Engineer: The target is a resolvase/invertase-type recombinase catalytic domain-containing protein from Actinomycetes, possibly just one domain of it: MRFAFYGRMSTSEFQDARTSRAWQRSVSEELVEGVGEVVVEFFDEGRSRRWSWWERPAASALLAAAESRDREFDAVVVGEYERAFYGDQFRDVVARLNAVDVQVWLPEAGGPVELDSPVHLALMTLLGAQAQREVARARHRVWRR

The starting design is a 78-residue minibinder: MTEKELEEKFKEEFRELRKLYRNFLSFELRKLRQGGEGSAEDAIKIVKEAARDFRQVAAAFKKQFRKRRRRRRRRRRR

A model of the two together, with the target as the first chain:
């Protein structure tokens, strides 16, 4: 199975090891090990998760590539939920990718997310709540430093 | 689908929900350690917040199952 890795970091995260491009890629490669390989990378630098996928250059390029006739990947993998999604973005983006037979893989789900699964929808509610608190914690740490 | 089969499906789905919760929590704690600055207070806060969120999500999940069971009982009796 062919995977497109998506990652993102804001300008405030540029020197944070836990948000590094290498870390996000490594987590993604571990998740898909034995099932497939990462064959292409889309990475947004200097973009907050609140920007829509159409406002993020690499995310919008990923959507266009997924919808192209000559698509070169079968699934998208991210290093964590918050790298890709905030607010209501998750449902819309996953639904759009699923409409062209592209799966979305999350480490928090341990594999592909299924929008018709009550279990996965319950998990996504938990991930959304956690992502909002993570934004607050990151601002607090920056002010302490 | 019989009422017994519905209950078995619910039990299986809830086991999967607990498994995904444990995976999520493990991953969150791994992220804290990778950052190199996680305090015991930060870890405790993450665990407490995740547990609270899971209790709310689990309660909502059980409520949806009870609704489906009540609707099927009404259809069967009518």
């Amino acid at each position: 199975m062919r995977f497109a890795f998506y990652g993102r970091m804001s300008t405030s995260e540029f020197q944070d090891a836990r948000t590094s491009r290498a870390w996000q890629r490594s987590v993604s490669e571990e998740l898909v090990e034995g099932v497939g390989e990462v064959v292409v990378e889309f990475f947004d630098e200097g973009r907050s998760r609140r920007w829509s996928w159409w406002e993020r250059p690499a995310a919008s390029a990923l959507l266009a590539a997924a919808e192209s006739r000559d698509r070169e990947f079968d699934a998208v993998v991210v290093g964590e939920y918050e790298r890709a999604f905030y607010g209501d973005q998750f449902r819309d983006v996953v639904a759009r990718l699923n409409a062209v037979d592209v799966q979305v893989w999350l480490p928090e789900a341990g594999g592909p997310v299924e929008l018709d699964s009550p279990v996965h929808l319950a998990l996504m509610t938990l991930l959304g709540a956690q992502a909002q608190r993570e934004v607050a914690r990151a601002r607090h740490r920056v002010w302490r430093r | 689908m019989t009422e017994k089969e519905l209950e078995e499906k619910f039990k299986e789905e809830f086991r999967e929900l607990r498994k995904l919760y444990r995976n999520f929590l493990s991953f969150e704690l791994r992220k804290l350690r990778q950052g190199g600055e996680g305090s015991a207070e930060d870890a405790i806060k993450i665990v407490k917040e995740a547990a609270r969120d899971f209790r709310q999500v689990a309660a909502a999940f059980k409520k949806q199952f009870r609704k489906r069971r009540r609707r099927r009982r009404r259809r069967r009796r009518r």

Where does it sit?

Analyst: Its two helices lie against a mostly helical site. Binder L17, L20, F24, V57 and F61 cover a largely nonpolar stretch from target P118 to L127. Binder helix 1 also meets target W23, E30, E80, P107 and E108, while helix 2 faces target R133 and R137. All structures and binding effects here come from computation rather than measurement.

Engineer: What does E49→S in binder helix 2 do?

Analyst: It comes out behind the starting design in the prediction. E49 forms salt bridges with target R133 and R137, and the serine mutant has no reliable placement. A short, neutral side chain probably cannot replace that attraction here.

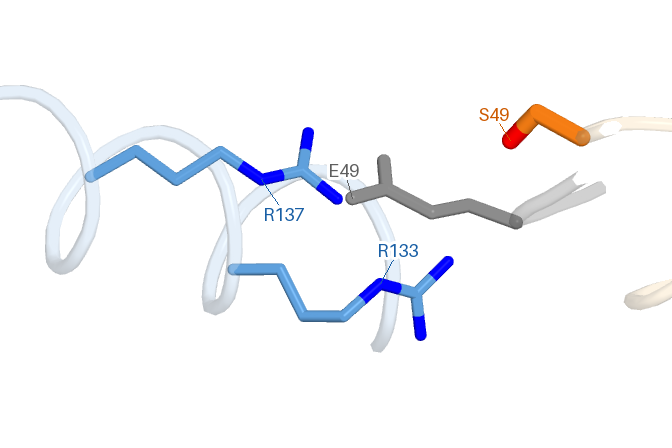
Binder E49→S beside target R133 and R137, with the old side chain gray, the new one orange and target residues blue. Each close-up shows one of several predicted models, with close polar atoms joined by dashes; the description keeps to bonds found in a majority of the models.

Engineer: And Q34→F, in helix 1?

Analyst: The prediction is about level. Glutamine rests against target W23, and phenylalanine touches both W23 and T19. Binder E49 loses its bridge to target R133, however, perhaps offsetting the extra contact. The starting design remains the incumbent.

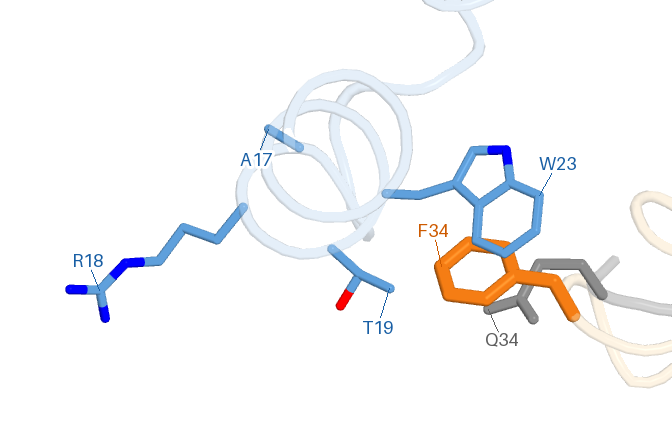
Binder Q34→F near target T19 and W23.

Engineer: What about F27→L together with G35→E, both in helix 1?

Analyst: The modelled interface improves, and this mutant becomes the incumbent. Leucine keeps phenylalanine's contacts with target P107 and E108 but gives up V27 and E80. Position 35 only grazes the target, at R18 before and D16 after. Binder E28 loses its contact with target Q130, but also leaves the like-charged E108. Easing that repulsion may help, though neither change can be credited alone.

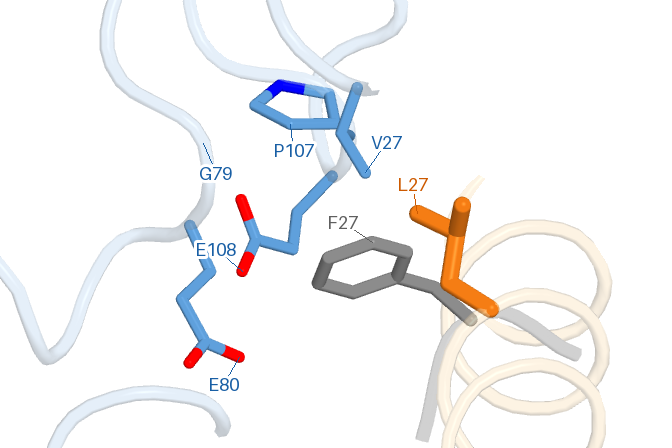
Binder F27→L among target V27, E80, P107 and E108.

Engineer: How do N23→Y and R30→Y fare together in that helix?

Analyst: They score far below the incumbent. Binder N23 hydrogen-bonds to the backbone of target P107 and E108, while binder R30 lies against target W23 and pairs with target E30. With the tyrosines, no dependable arrangement emerges. Added bulk or the lost charge could be responsible.

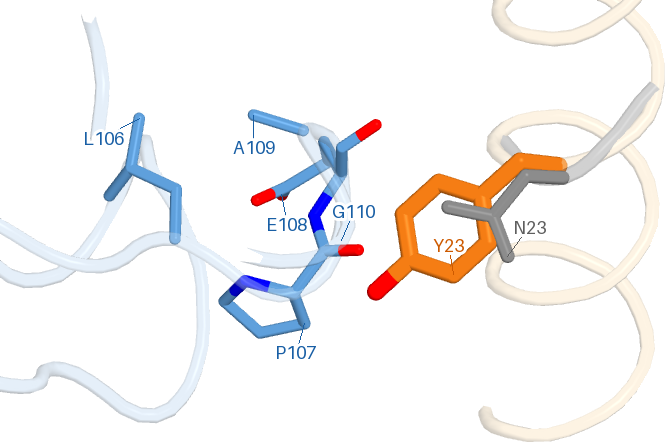
Binder N23→Y near target P107, E108 and G110, with the mutant laid onto the earlier design's pose.

Engineer: What happens with Q34→D?

Analyst: The modelled interface deteriorates. Aspartate still touches target W23, as glutamine does, but binder N23 loses its hydrogen bond to the target E108 backbone. The cost may lie there, although the contacts leave the connection unexplained.

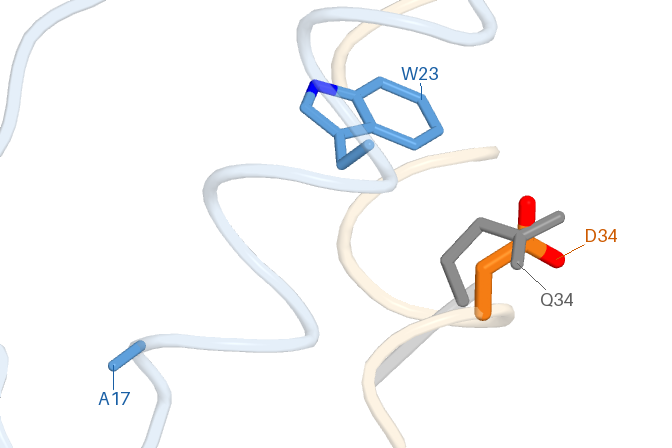
Binder Q34→D beside target A17 and W23.

Engineer: And L27→M?

Analyst: This mutant falls behind in the prediction. Leucine sits against target P107 and E108, whereas methionine leaves the binder's placement uncertain. Both are hydrophobic, so a branched, less flexible side chain may simply fit better.

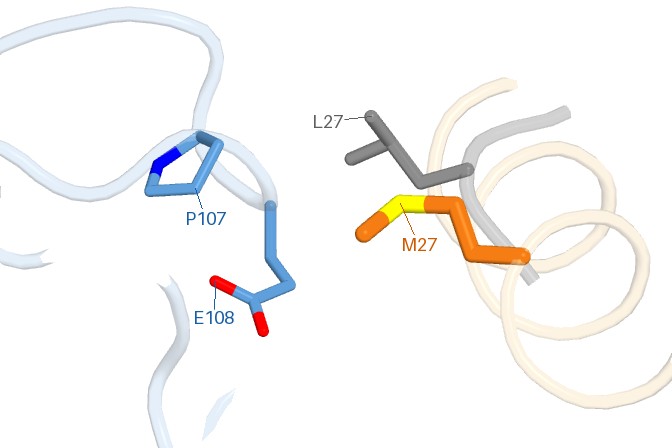
Binder L27→M next to target P107 and E108.

Engineer: In helix 2, what about E49→A with D53→N?

Analyst: The modelled interface deteriorates sharply. E49 bridges to target R137, while D53 bridges to R133 and touches L126. The mutant removes both negative charges and has no convincing docked position. The arginines plausibly need acidic partners, but each change's share is unknown.

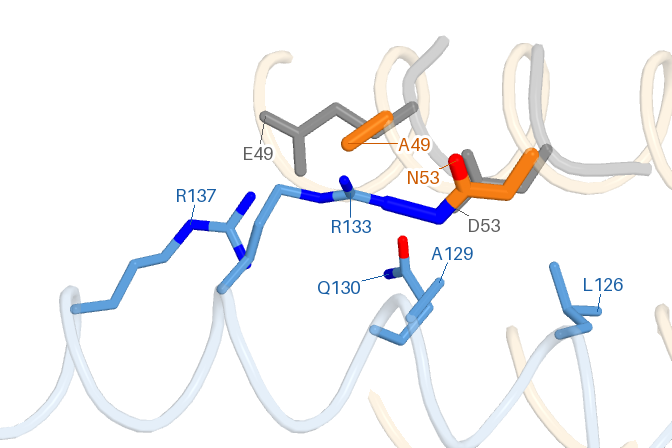
Binder E49→A and D53→N near target L126, R133 and R137.

Engineer: What does K31→D do in helix 1?

Analyst: It scores far below the incumbent. Lysine forms a salt bridge with target E80, and with aspartate the complex cannot be placed with confidence. Reversing the charge likely turns attraction into repulsion.

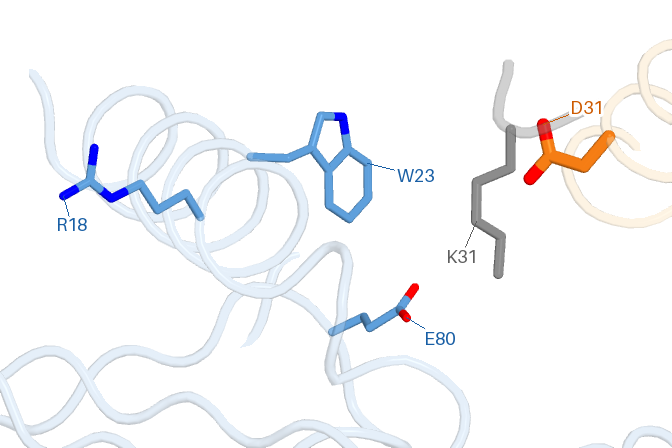
Binder K31→D near target W23 and E80.

Engineer: And N23→R?

Analyst: It comes out far ahead in the prediction and becomes the incumbent. Arginine keeps the hydrogen bond to the target P107 backbone, gives up the one to E108, and reaches G110. In helix 2, binder D53 gains contact with target A129 and a hydrogen bond to Q130. A long, flexible hydrogen-bond donor suits exposed backbone carbonyls, and may let both helices seat better.

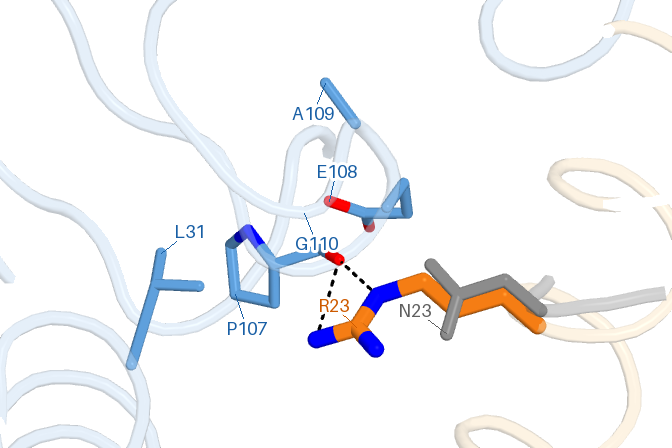
Binder N23→R beside target P107, E108 and G110.

Engineer: What about R52→D, in helix 2?

Analyst: The mutant scores below the incumbent. R52 sits near the like-charged target R133, but the aspartate replacing it makes no lasting target contact. Binder E49 regains a bridge to R133, while D53 loses target A129 and Q130. Removing the repulsion apparently does not make up for that.

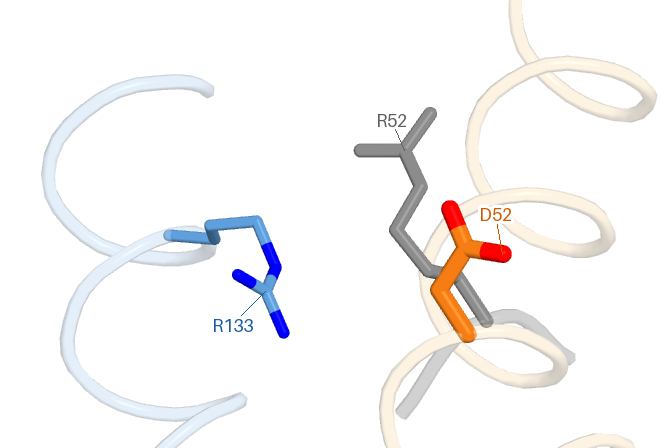
Binder R52→D near target R133.

Engineer: And V57→Y, further along that helix?

Analyst: It lands far behind in the prediction. Valine nestles against target A122, T125 and L126, and tyrosine keeps only the last two. Binder L17 and Y21 gain contacts, but F61 loses target P118 and V119, and D53 loses A129. The large ring probably levers helix 2 out of its seat.

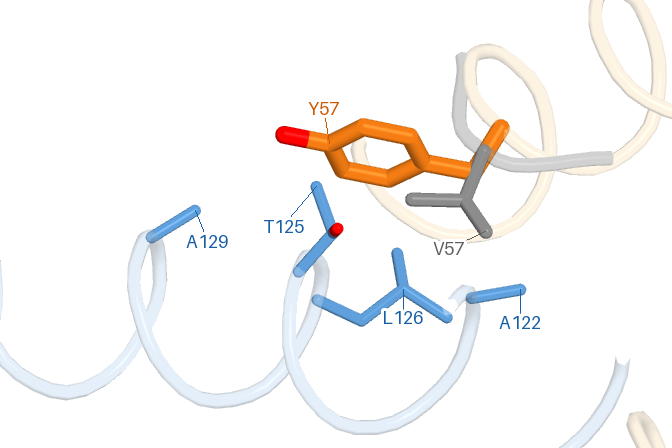
Binder V57→Y among target A122, T125, L126 and A129.

Engineer: How does R23→Y with D53→N turn out?

Analyst: The modelled interface deteriorates greatly. R23 engages target P107 and G110, while D53 touches A129, hydrogen-bonds to Q130 and bridges to R133. The mutant has no trustworthy placement. Tyrosine at 23 and asparagine at 53 each appear in an earlier losing pair, but never alone, so either or both could be responsible.

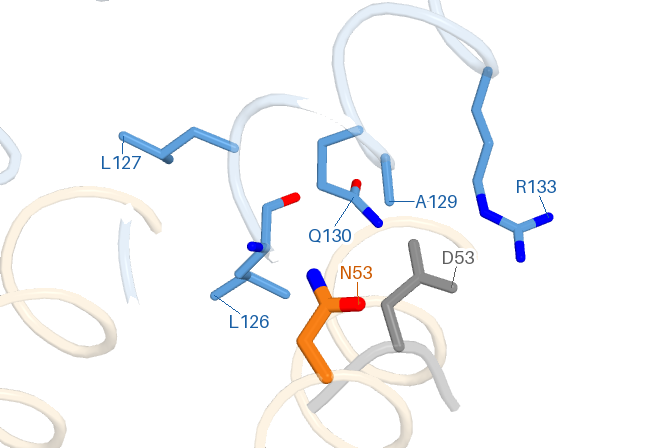
Binder D53→N near target A129, Q130 and R133, with the mutant laid onto the earlier design's pose.

Engineer: What does R52→E do?

Analyst: It scores above the incumbent and takes its place. Where arginine puts a like charge beside target R133, glutamate forms a salt bridge. Binder E49 also gains a bridge to R133, and E35 one to target R141. Glutamate is one carbon longer than aspartate, which probably gives it the reach the earlier mutant lacks.

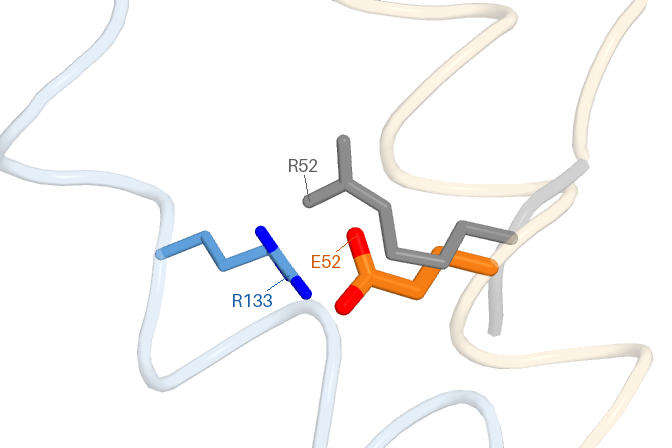
Binder R52→E beside target R133.

Engineer: And E49→S on this incumbent?

Analyst: The prediction is essentially unchanged, so E49 stays. Serine loses the bridges to target R133 and R137, but still touches R133, keeps the backbone hydrogen bond to Q130 and adds another hydrogen bond to it. The same change sets the starting design back. Now binder E52 also pairs with R133, which may make the charge at 49 dispensable.

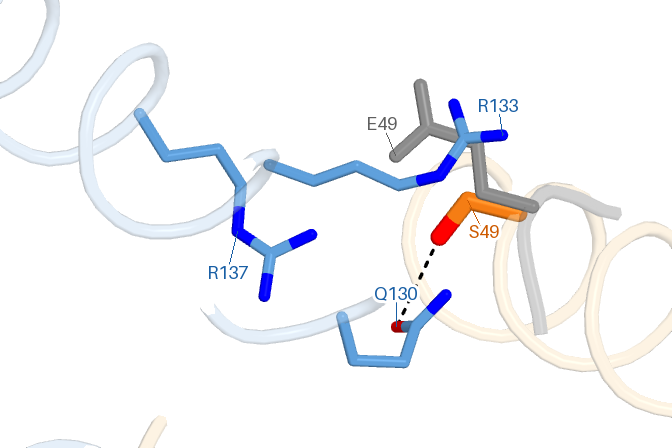
Binder E49→S near target Q130, R133 and R137.

Engineer: What about Q34→D in this setting?

Analyst: It scores about even with the incumbent and is not kept. Glutamine's close contact with target W23 gives way to a hydrogen bond from that residue to aspartate. That may compensate, or the binder's R23 and E52 may make it more tolerant than before.

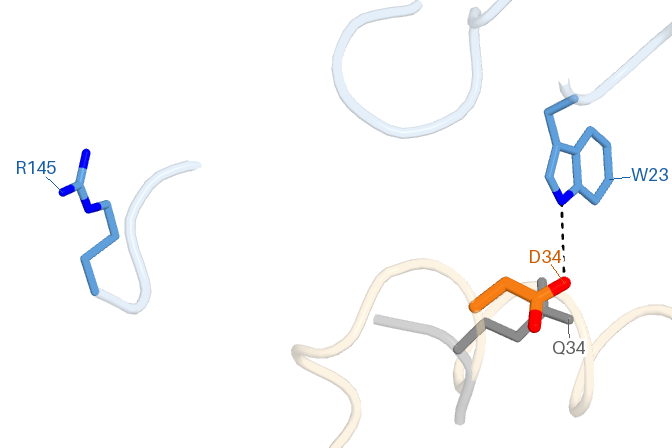
Binder Q34→D near target W23 and R145.

Engineer: And I46→K, in helix 2?

Analyst: The modelled interface holds steady, and I46 stays. Isoleucine leans on target R137. Lysine bridges to target E134 but brings a positive charge near R137, and binder E35 loses its bridge to R141. The gains and losses seem to cancel.

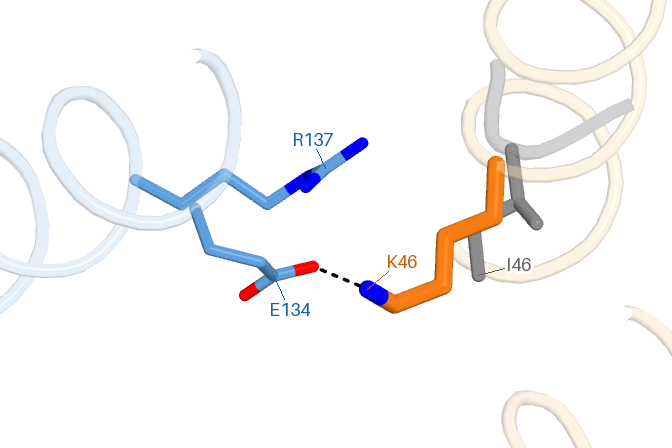
Binder I46→K near target E134 and R137.

Engineer: Which design is best overall?

Analyst: The one carrying N23→R, F27→L, G35→E and R52→E, which has a confidently modelled interface and comes out far ahead of the start in the prediction: MTEKELEEKFKEEFRELRKLYRRFLSLELRKLRQEGEGSAEDAIKIVKEAAEDFRQVAAAFKKQFRKRRRRRRRRRRR

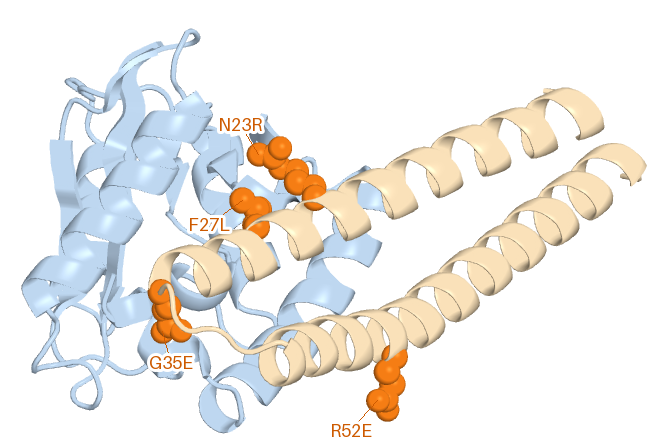
The whole final complex, with the target pale blue, the binder pale orange and side chains that differ from the start as orange spheres.

Engineer: So what does this target want from a binder?

Analyst: The predictions favor hydrophobic cover for target P118 to L127, supplied by binder L17, L20, F24, F54, V57 and F61. Of these, only 57 is varied, and it prefers compact valine to tyrosine.

On helix 1, they favor arginine at 23 against the target P107 backbone, leucine over methionine at 27, and a positive charge at 31 for target E80. Binder R30 pairs with target E30 and binder E35 with target R141, though neither contribution is isolated.

On helix 2, they favor acids facing target R133 and R137: glutamate at 52, aspartate at 53, and glutamate at 49, where serine is tolerated in the final design. Positions 34 and 46 show some latitude, but no gain.

They argue against aspartate at 31 or 52, a bulky ring at 57, neutralizing 49 and 53 together, and tyrosine at 23 combined with either tyrosine at 30 or asparagine at 53.